Engineer: The target is a TfoX N-terminal domain-containing protein from Euzebya.

Target sequence: MGEKGARLTADATARAEQLVEEWQPLGPVTSKKMFGGHGIFHDGSMFGMVDSKADVFLKARGEDSRVFEDAGSTKHGRMPYWSVPPTVADDEALLREWAQHAIDGIDR

Starting minibinder: MSFEDMSPAQKRAYLRVLEELEEIVERRGPRISRRAINKIEDKIDILYWALGGGDERIDERLDRLEARVERARRRR

The two are predicted to dock like this:
Amino acid sequence: MGEKGARLTADATARAEQLVEEWQPLGPVTSKKMFGGHGIFHDGSMFGMVDSKADVFLKARGEDSRVFEDAGSTKHGRMPYWSVPPTVADDEALLREWAQHAIDGIDR
Amino acid sequence: MSFEDMSPAQKRAYLRVLEELEEIVERRGPRISRRAINKIEDKIDILYWALGGGDERIDERLDRLEARVERARRRR
């Protein structure tokens, strides 16, 4: 892995660890390293991901995706995971609210 | 990282997971519990993340599997 690739991987790992720590008020939040980044889980169900560029995506299906679409988020390929705009991603409290929205949708 | 960056061994491991999910969904059909559906959907999402866009036939398999699971979820 080249120097740029190794730095991006380390940034993604740091971001995932930061989010797990910051999102503990939402319940049992954990992360798991995967090919391509990190999956973020609440009580064993995946609701978020951090890709190799350290970009954050949150899960939303059906009506729940409206919040993301209205904010200009884009869907990650064929998955029900949506990008988080920089203004949200850089605001710890707002990002936590969006993460709670994703968690609320897990069993819907 | 992308499908093209993945080692042959990693590709085979993910493809084995895809095959296992296809069999589980086929055998259980309409009897898949809500909790099992959630876990299967998480694995499908991981497979899209790892394998998606790399091979048209794999993408078609994933799309078919997701559609079957989506129908099962709607019935629950």

Analyst: All structures and binding effects here are computed, and only experiments could confirm them.

Engineer: In the first trial, how does the binder mutation Asn38Ser look for binding?

Analyst: Poor; predicted binding deteriorates. Asn38, in the binder's second helix, hydrogen-bonds to target Asp107, while the shorter serine only grazes it, probably for lack of reach. The starting design remains the parent, the best so far.

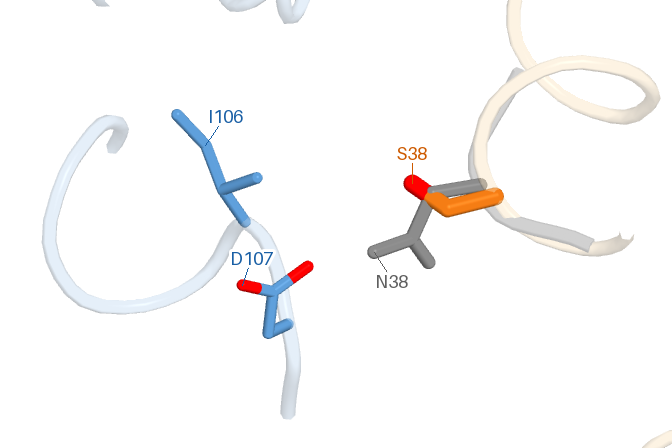
Asn38Ser near Ile106 and Asp107, with the old side chain gray, the new one orange and target residues blue. Dashes in these pictures mark polar contacts in a single prediction; some don't hold up in repeat predictions, and the text doesn't count them.

Engineer: Could Glu41Pro/Asp45Asn give the binder a tighter hold?

Analyst: No, a far looser predicted hold, with no reliable placement. In the parent's second helix, Glu41 forms a salt bridge with target Arg61, and Asp45 rests against target Pro80 and Tyr81. Proline removes a charge and may distort the helix, but this trial cannot separate the mutations.

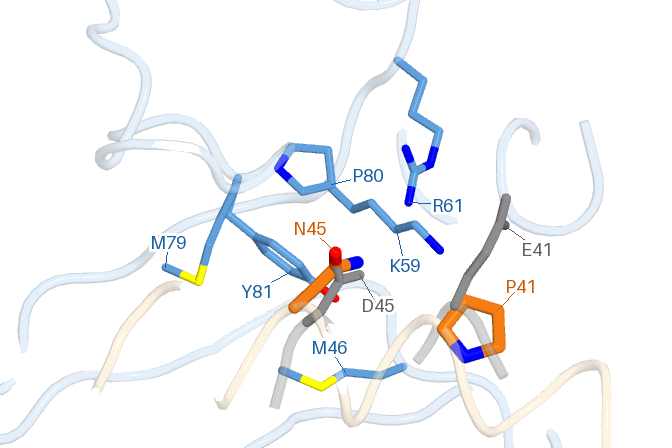
Glu41Pro/Asp45Asn with target Lys59, Arg61, Pro80 and Tyr81.

Engineer: What happens when the binder carries Glu70Leu?

Analyst: Predicted binding stays about level, so the parent stands. Either side chain at this third-helix position only brushes target Arg61, which may explain the indifference.

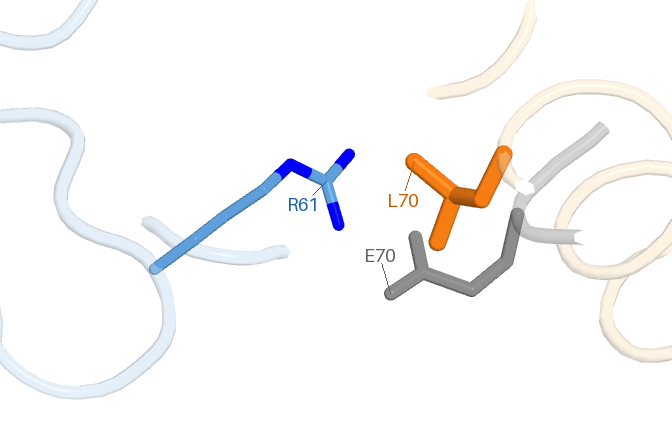
Glu70Leu beside target Arg61.

Engineer: Is the Ser2Tyr/Asp45Glu variant a stronger binder than the parent?

Analyst: No, it is predicted to be far weaker, and its position is uncertain. Ser2, in the binder's opening loop, only skims target Phe35, while Asp45 sits against target Pro80 and Tyr81. Both replacements are larger, so either might crowd the interface.

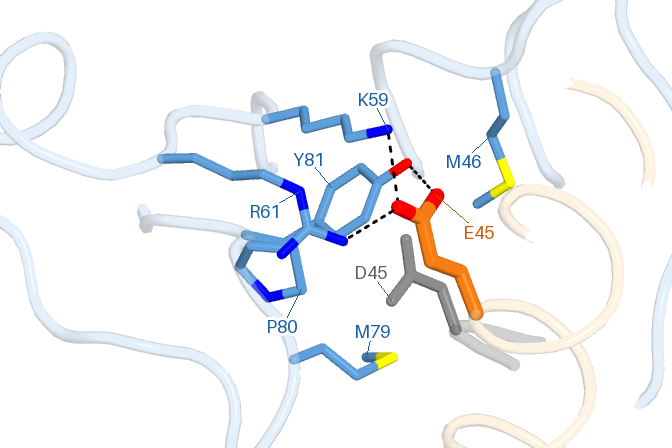
Asp45Glu near target Pro80 and Tyr81.

Engineer: How does Asp42Ala look?

Analyst: Unfavorable; computed binding declines. From the second helix, Asp42 lies against target Met46, hydrogen-bonds to its backbone and pairs with target Lys59. Alanine keeps only a faint touch on Met46. Binder Asp45 gains a hydrogen bond to target Tyr81, but the new contacts apparently cannot replace the carboxylate.

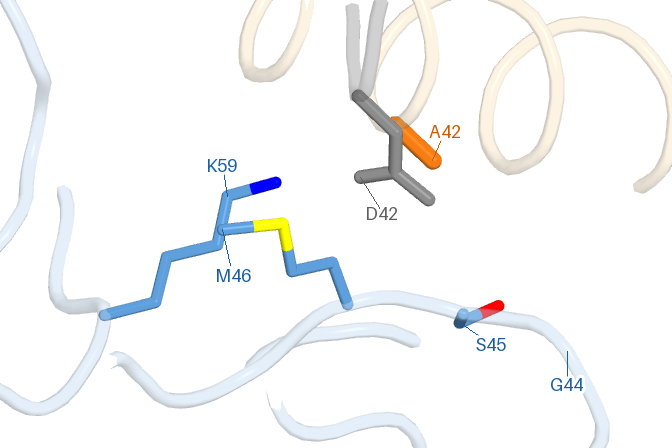
Asp42Ala with target Met46 and Lys59.

Engineer: Could Lys39Ala/Tyr48Met tighten the hold?

Analyst: No, the modelled hold stays similar, and neither mutation is kept. Both lie in the second helix. Lys39 hardly reaches target Gly44, and alanine has no lasting contact. Tyr48 lies against target Arg78 and Met79, while methionine retains only Met79. Binder Glu41 gains a salt bridge to target Lys59, perhaps offsetting the losses.

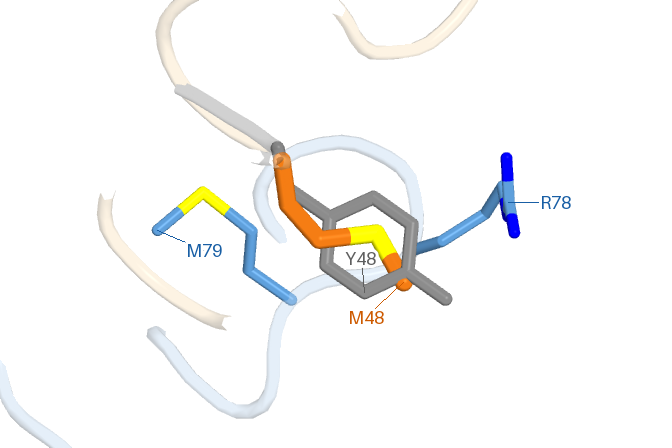
Tyr48Met beside target Arg78 and Met79.

Engineer: What happens to binding with Gln10Met/Trp49Ser?

Analyst: It is expected to deteriorate sharply, with no dependable docking. Gln10, in the first helix, touches target Phe35. Trp49, in the second, nestles among target Met34, Gly36, Gly37, His38, Met49 and Met79. Serine would leave that pocket largely empty, a likely cause, though it is not tested alone.

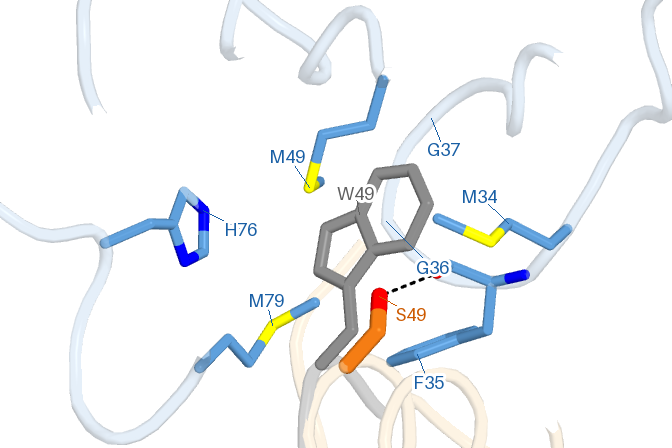
Trp49Ser amid target Met34, Gly36, Gly37, Met49 and Met79.

Engineer: Is Ile46Trp/Arg73Glu stronger than the parent?

Analyst: No, far weaker by prediction, without a credible complex. Ile46, in the second helix, fits against target Met34 and Met46, where tryptophan may be too bulky. Arg73, in the third, lies near target Arg61. Glutamate should relieve that repulsion, but any benefit is invisible in this pair.

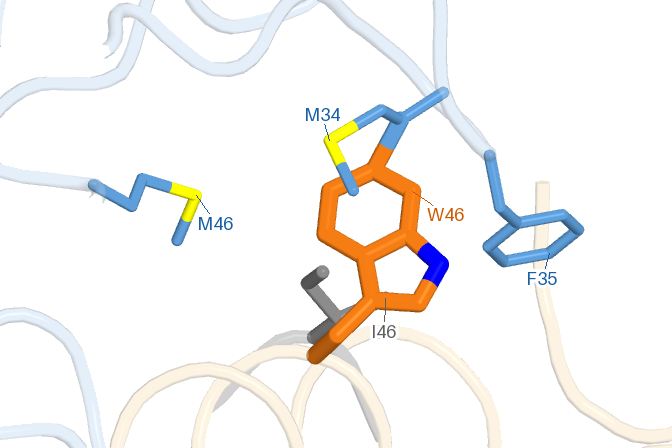
Ile46Trp with target Met34, Phe35 and Met46.

Engineer: How does Glu41Gln/Asp63Asn look?

Analyst: Very poor; predicted binding collapses and the placement is unresolved. Glu41 pairs with target Arg61, and third-helix Asp63 with target Arg78. The amides preserve shape but cannot form salt bridges, suggesting that charge matters at one or both sites.

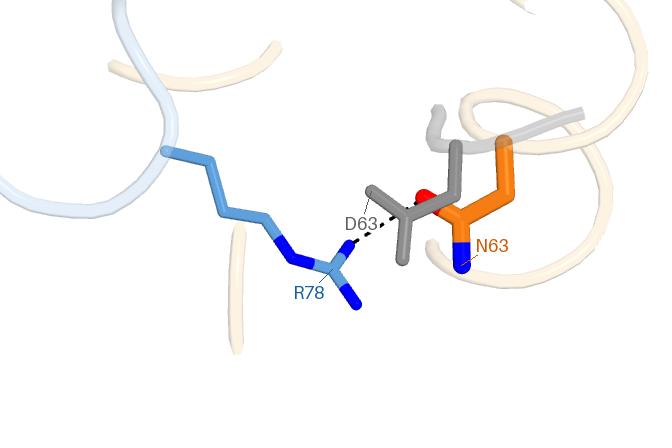
Asp63Asn beside target Arg78.

Engineer: Could Tyr48Pro/Glu70Lys give a tighter hold?

Analyst: No, the computed hold is much looser, with no settled arrangement. Proline removes the ring lying on target Arg78 and Met79 and could disrupt the helix just before binder Trp49. Lysine brings positive charge near target Arg61, but its own effect is unknown.

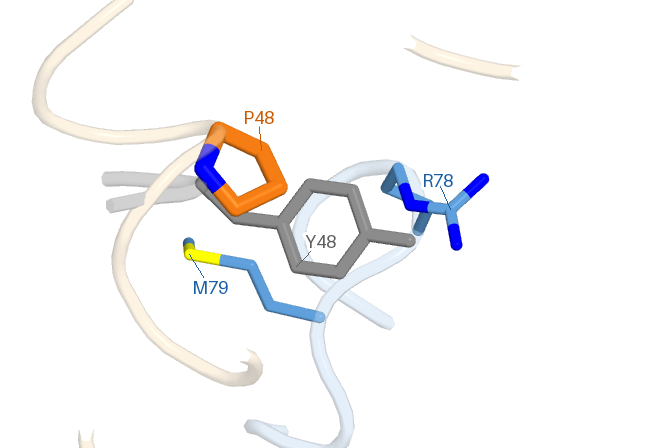
Tyr48Pro near target Arg78 and Met79.

Engineer: What happens when the binder carries Met1Ile/Trp49Leu?

Analyst: Predicted binding drops steeply, and the docking is unreliable. Binder Met1 touches target Phe35 and makes a backbone hydrogen bond to target Ser52. Leucine at 49 is hydrophobic but lacks tryptophan's broad ring. Together with the serine variant, this suggests the pocket needs size, although both carry another mutation.

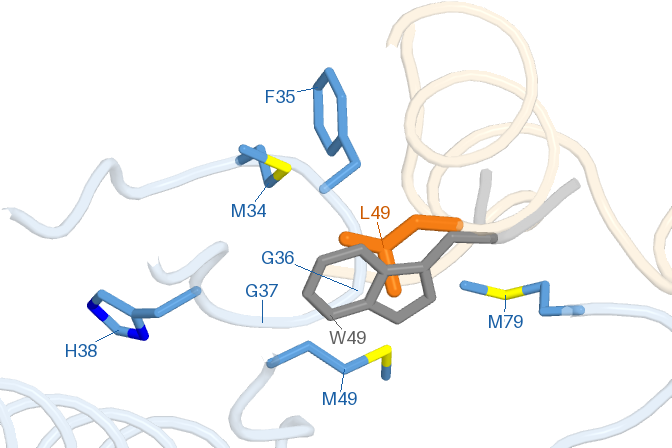
Trp49Leu amid target Met34, Gly36, Gly37, Met49 and Met79.

Engineer: Is Tyr48Phe/Arg73Asn a stronger binder?

Analyst: No, it is modelled as much weaker, with no trustworthy placement. Phenylalanine keeps the ring that meets target Arg78 and Met79, and asparagine removes a like charge near target Arg61. The parent's contacts do not explain this result.

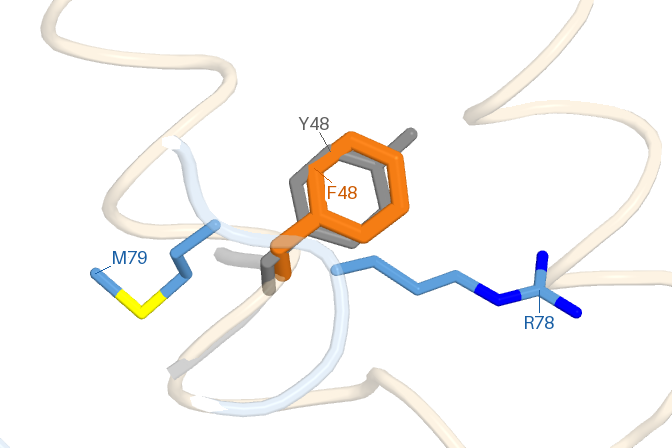
Tyr48Phe beside target Arg78 and Met79.

Engineer: How does Asp45Asn look by itself?

Analyst: Promising; predicted binding improves, and this becomes the parent. Asparagine stays against target Tyr81 but leaves Pro80, while binder Trp49 gains contact with target Phe57. A neutral amide may be easier to bury here than a carboxylate. This also points to proline as the problem in Glu41Pro/Asp45Asn.

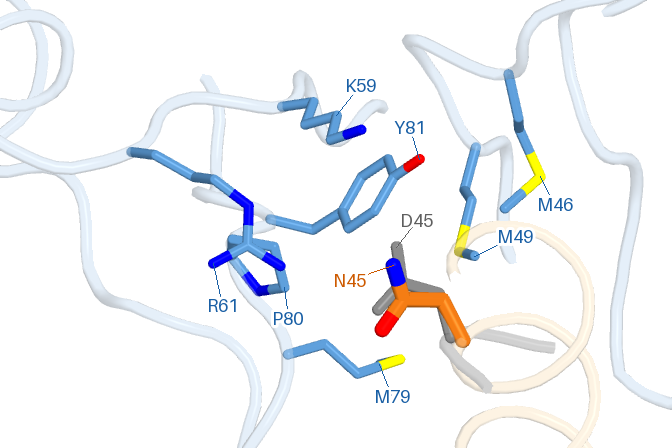
Asp45Asn near target Pro80 and Tyr81.

Engineer: Could Arg34Leu/Glu41Ile tighten the new parent's hold?

Analyst: No, the expected hold is far looser, and the binder's position is doubtful. Second-helix Arg34 now only grazes target Asp107 and Arg108, whereas Glu41 still bridges to target Arg61. Losing that bridge is the likelier cause: every Glu41 replacement fares badly, though always alongside another mutation.

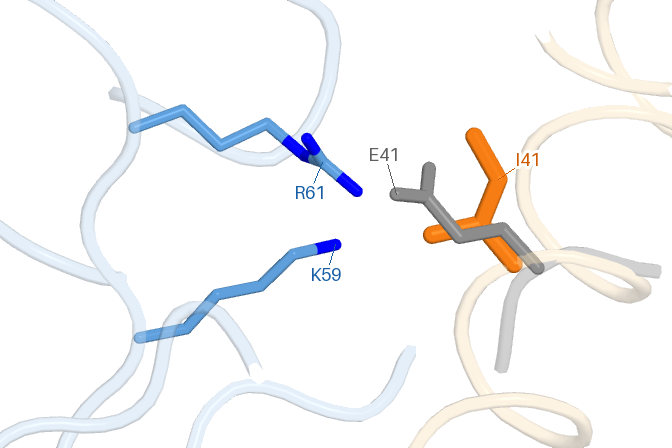
Glu41Ile, laid onto the earlier design's pose, with target Lys59 and Arg61.

Engineer: What happens to binding with Tyr14Lys?

Analyst: It is predicted to deteriorate. Tyr14, in the first helix, leans on target Phe35 and hydrogen-bonds to its backbone. Lysine keeps the contact without the bond, binder Gln10 loses Phe35, and binder Trp49 loses target Asp51 and Phe57. A flexible, charged chain may support the Phe35 loop less well than a ring.

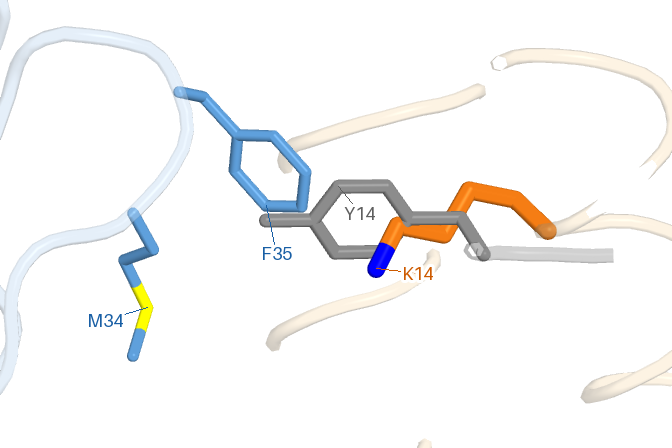
Tyr14Lys beside target Met34 and Phe35.

Engineer: Is Tyr14His/Glu70Arg stronger than the parent?

Analyst: Yes, far stronger by prediction, and both mutations join the parent. Histidine keeps a ring against target Phe35, although tyrosine's hydrogen bond disappears. Glu70 has no stable contact in the outgoing parent, but arginine lies along target Arg61 despite their like charges and hydrogen-bonds to the backbone of target Arg108.

Binder Trp49 and Arg73 gain hydrogen bonds to the backbones of target Phe35 and Asp107, respectively, and binder Asp59 meets target Arg78. The wider network plausibly explains the gain, but neither mutation can be credited alone.

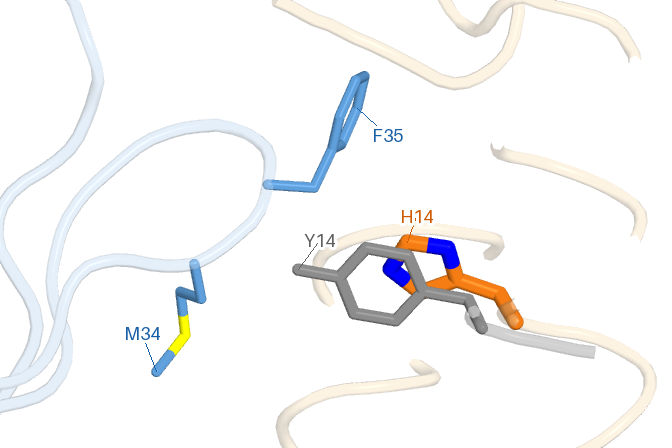
Tyr14His beside target Met34 and Phe35.

Engineer: How does Gly52Gln look?

Analyst: Very poor; computed binding falls sharply. Gly52, in the loop after the binder's second helix, makes no persistent contact. Glutamine adds a hydrogen bond to the backbone of target Arg78, but binder Arg70 loses target Arg61 and Arg108, and binder Arg73 loses its bond to target Asp107. Glycine may permit a turn that positions the third helix.

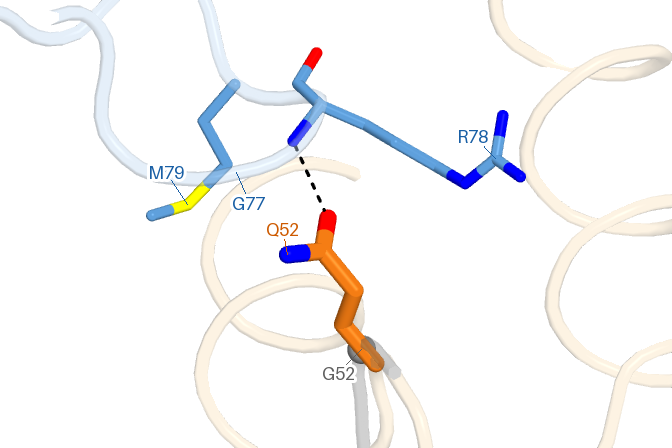
Gly52Gln near target Gly77, Arg78 and Met79.

Engineer: Could the reversion Asn45Asp give a tighter hold?

Analyst: No, a looser predicted hold, so asparagine stays. Aspartate regains target Pro80 alongside Tyr81, but binder Glu41 loses its salt bridge to target Arg61. The neutral amide is thus favored in both backgrounds.

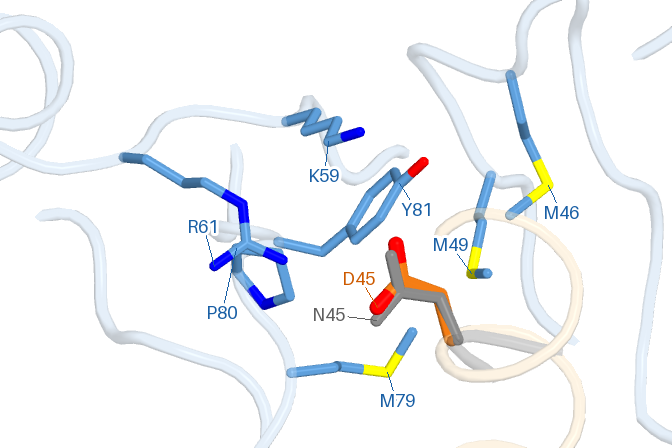
Asn45Asp with target Arg61, Pro80 and Tyr81.

Engineer: Which design is best overall?

Analyst: The one carrying Tyr14His/Asp45Asn/Glu70Arg. It is predicted to bind far better than the start, with a confidently modelled interface.

Final sequence: MSFEDMSPAQKRAHLRVLEELEEIVERRGPRISRRAINKIEDKINILYWALGGGDERIDERLDRLEARVRRARRRR

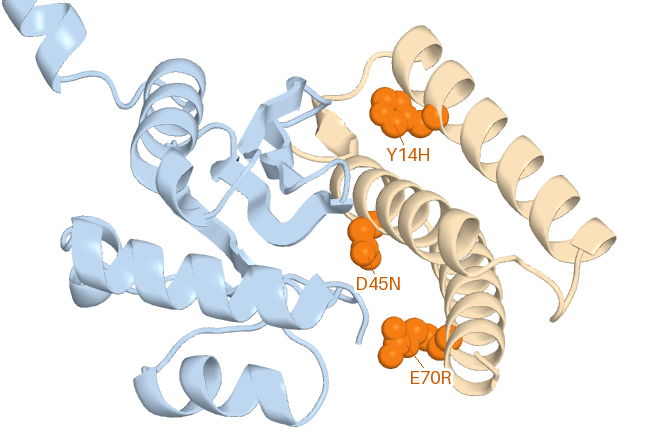
The final complex, with the target pale blue, the binder pale orange and side chains that differ from the start as orange spheres.

Engineer: What does this target want from a binder?

Analyst: The predictions favor a large aromatic, Trp49, in the pocket bordered by target Met49, Phe57 and Met79, with compact, hydrophobic Ile46 against target Met34 and Met46. Binder Met1, Met6, Gln10 and a ring at 14 surround target Phe35, while binder Tyr48 covers target Arg78 and Met79.

Among polar positions, they favor Asn38 reaching target Asp107, Asp42 bonding to the backbone of target Met46, and neutral Asn45 against target Tyr81. Acidic Glu41, Asp63 and Glu66 complement target Lys59, Arg61 and Arg78. Arg70, favored together with His14, joins Arg73 in bonding to the backbone at the target's C-terminus.

Single mutations argue against shortening 38 or 42, lysine at 14, aspartate at 45 and glutamine in place of Gly52. Paired mutations argue, less conclusively, against shrinking Trp49, enlarging Ile46, removing the charges at 41 and 63, and putting proline in the second helix.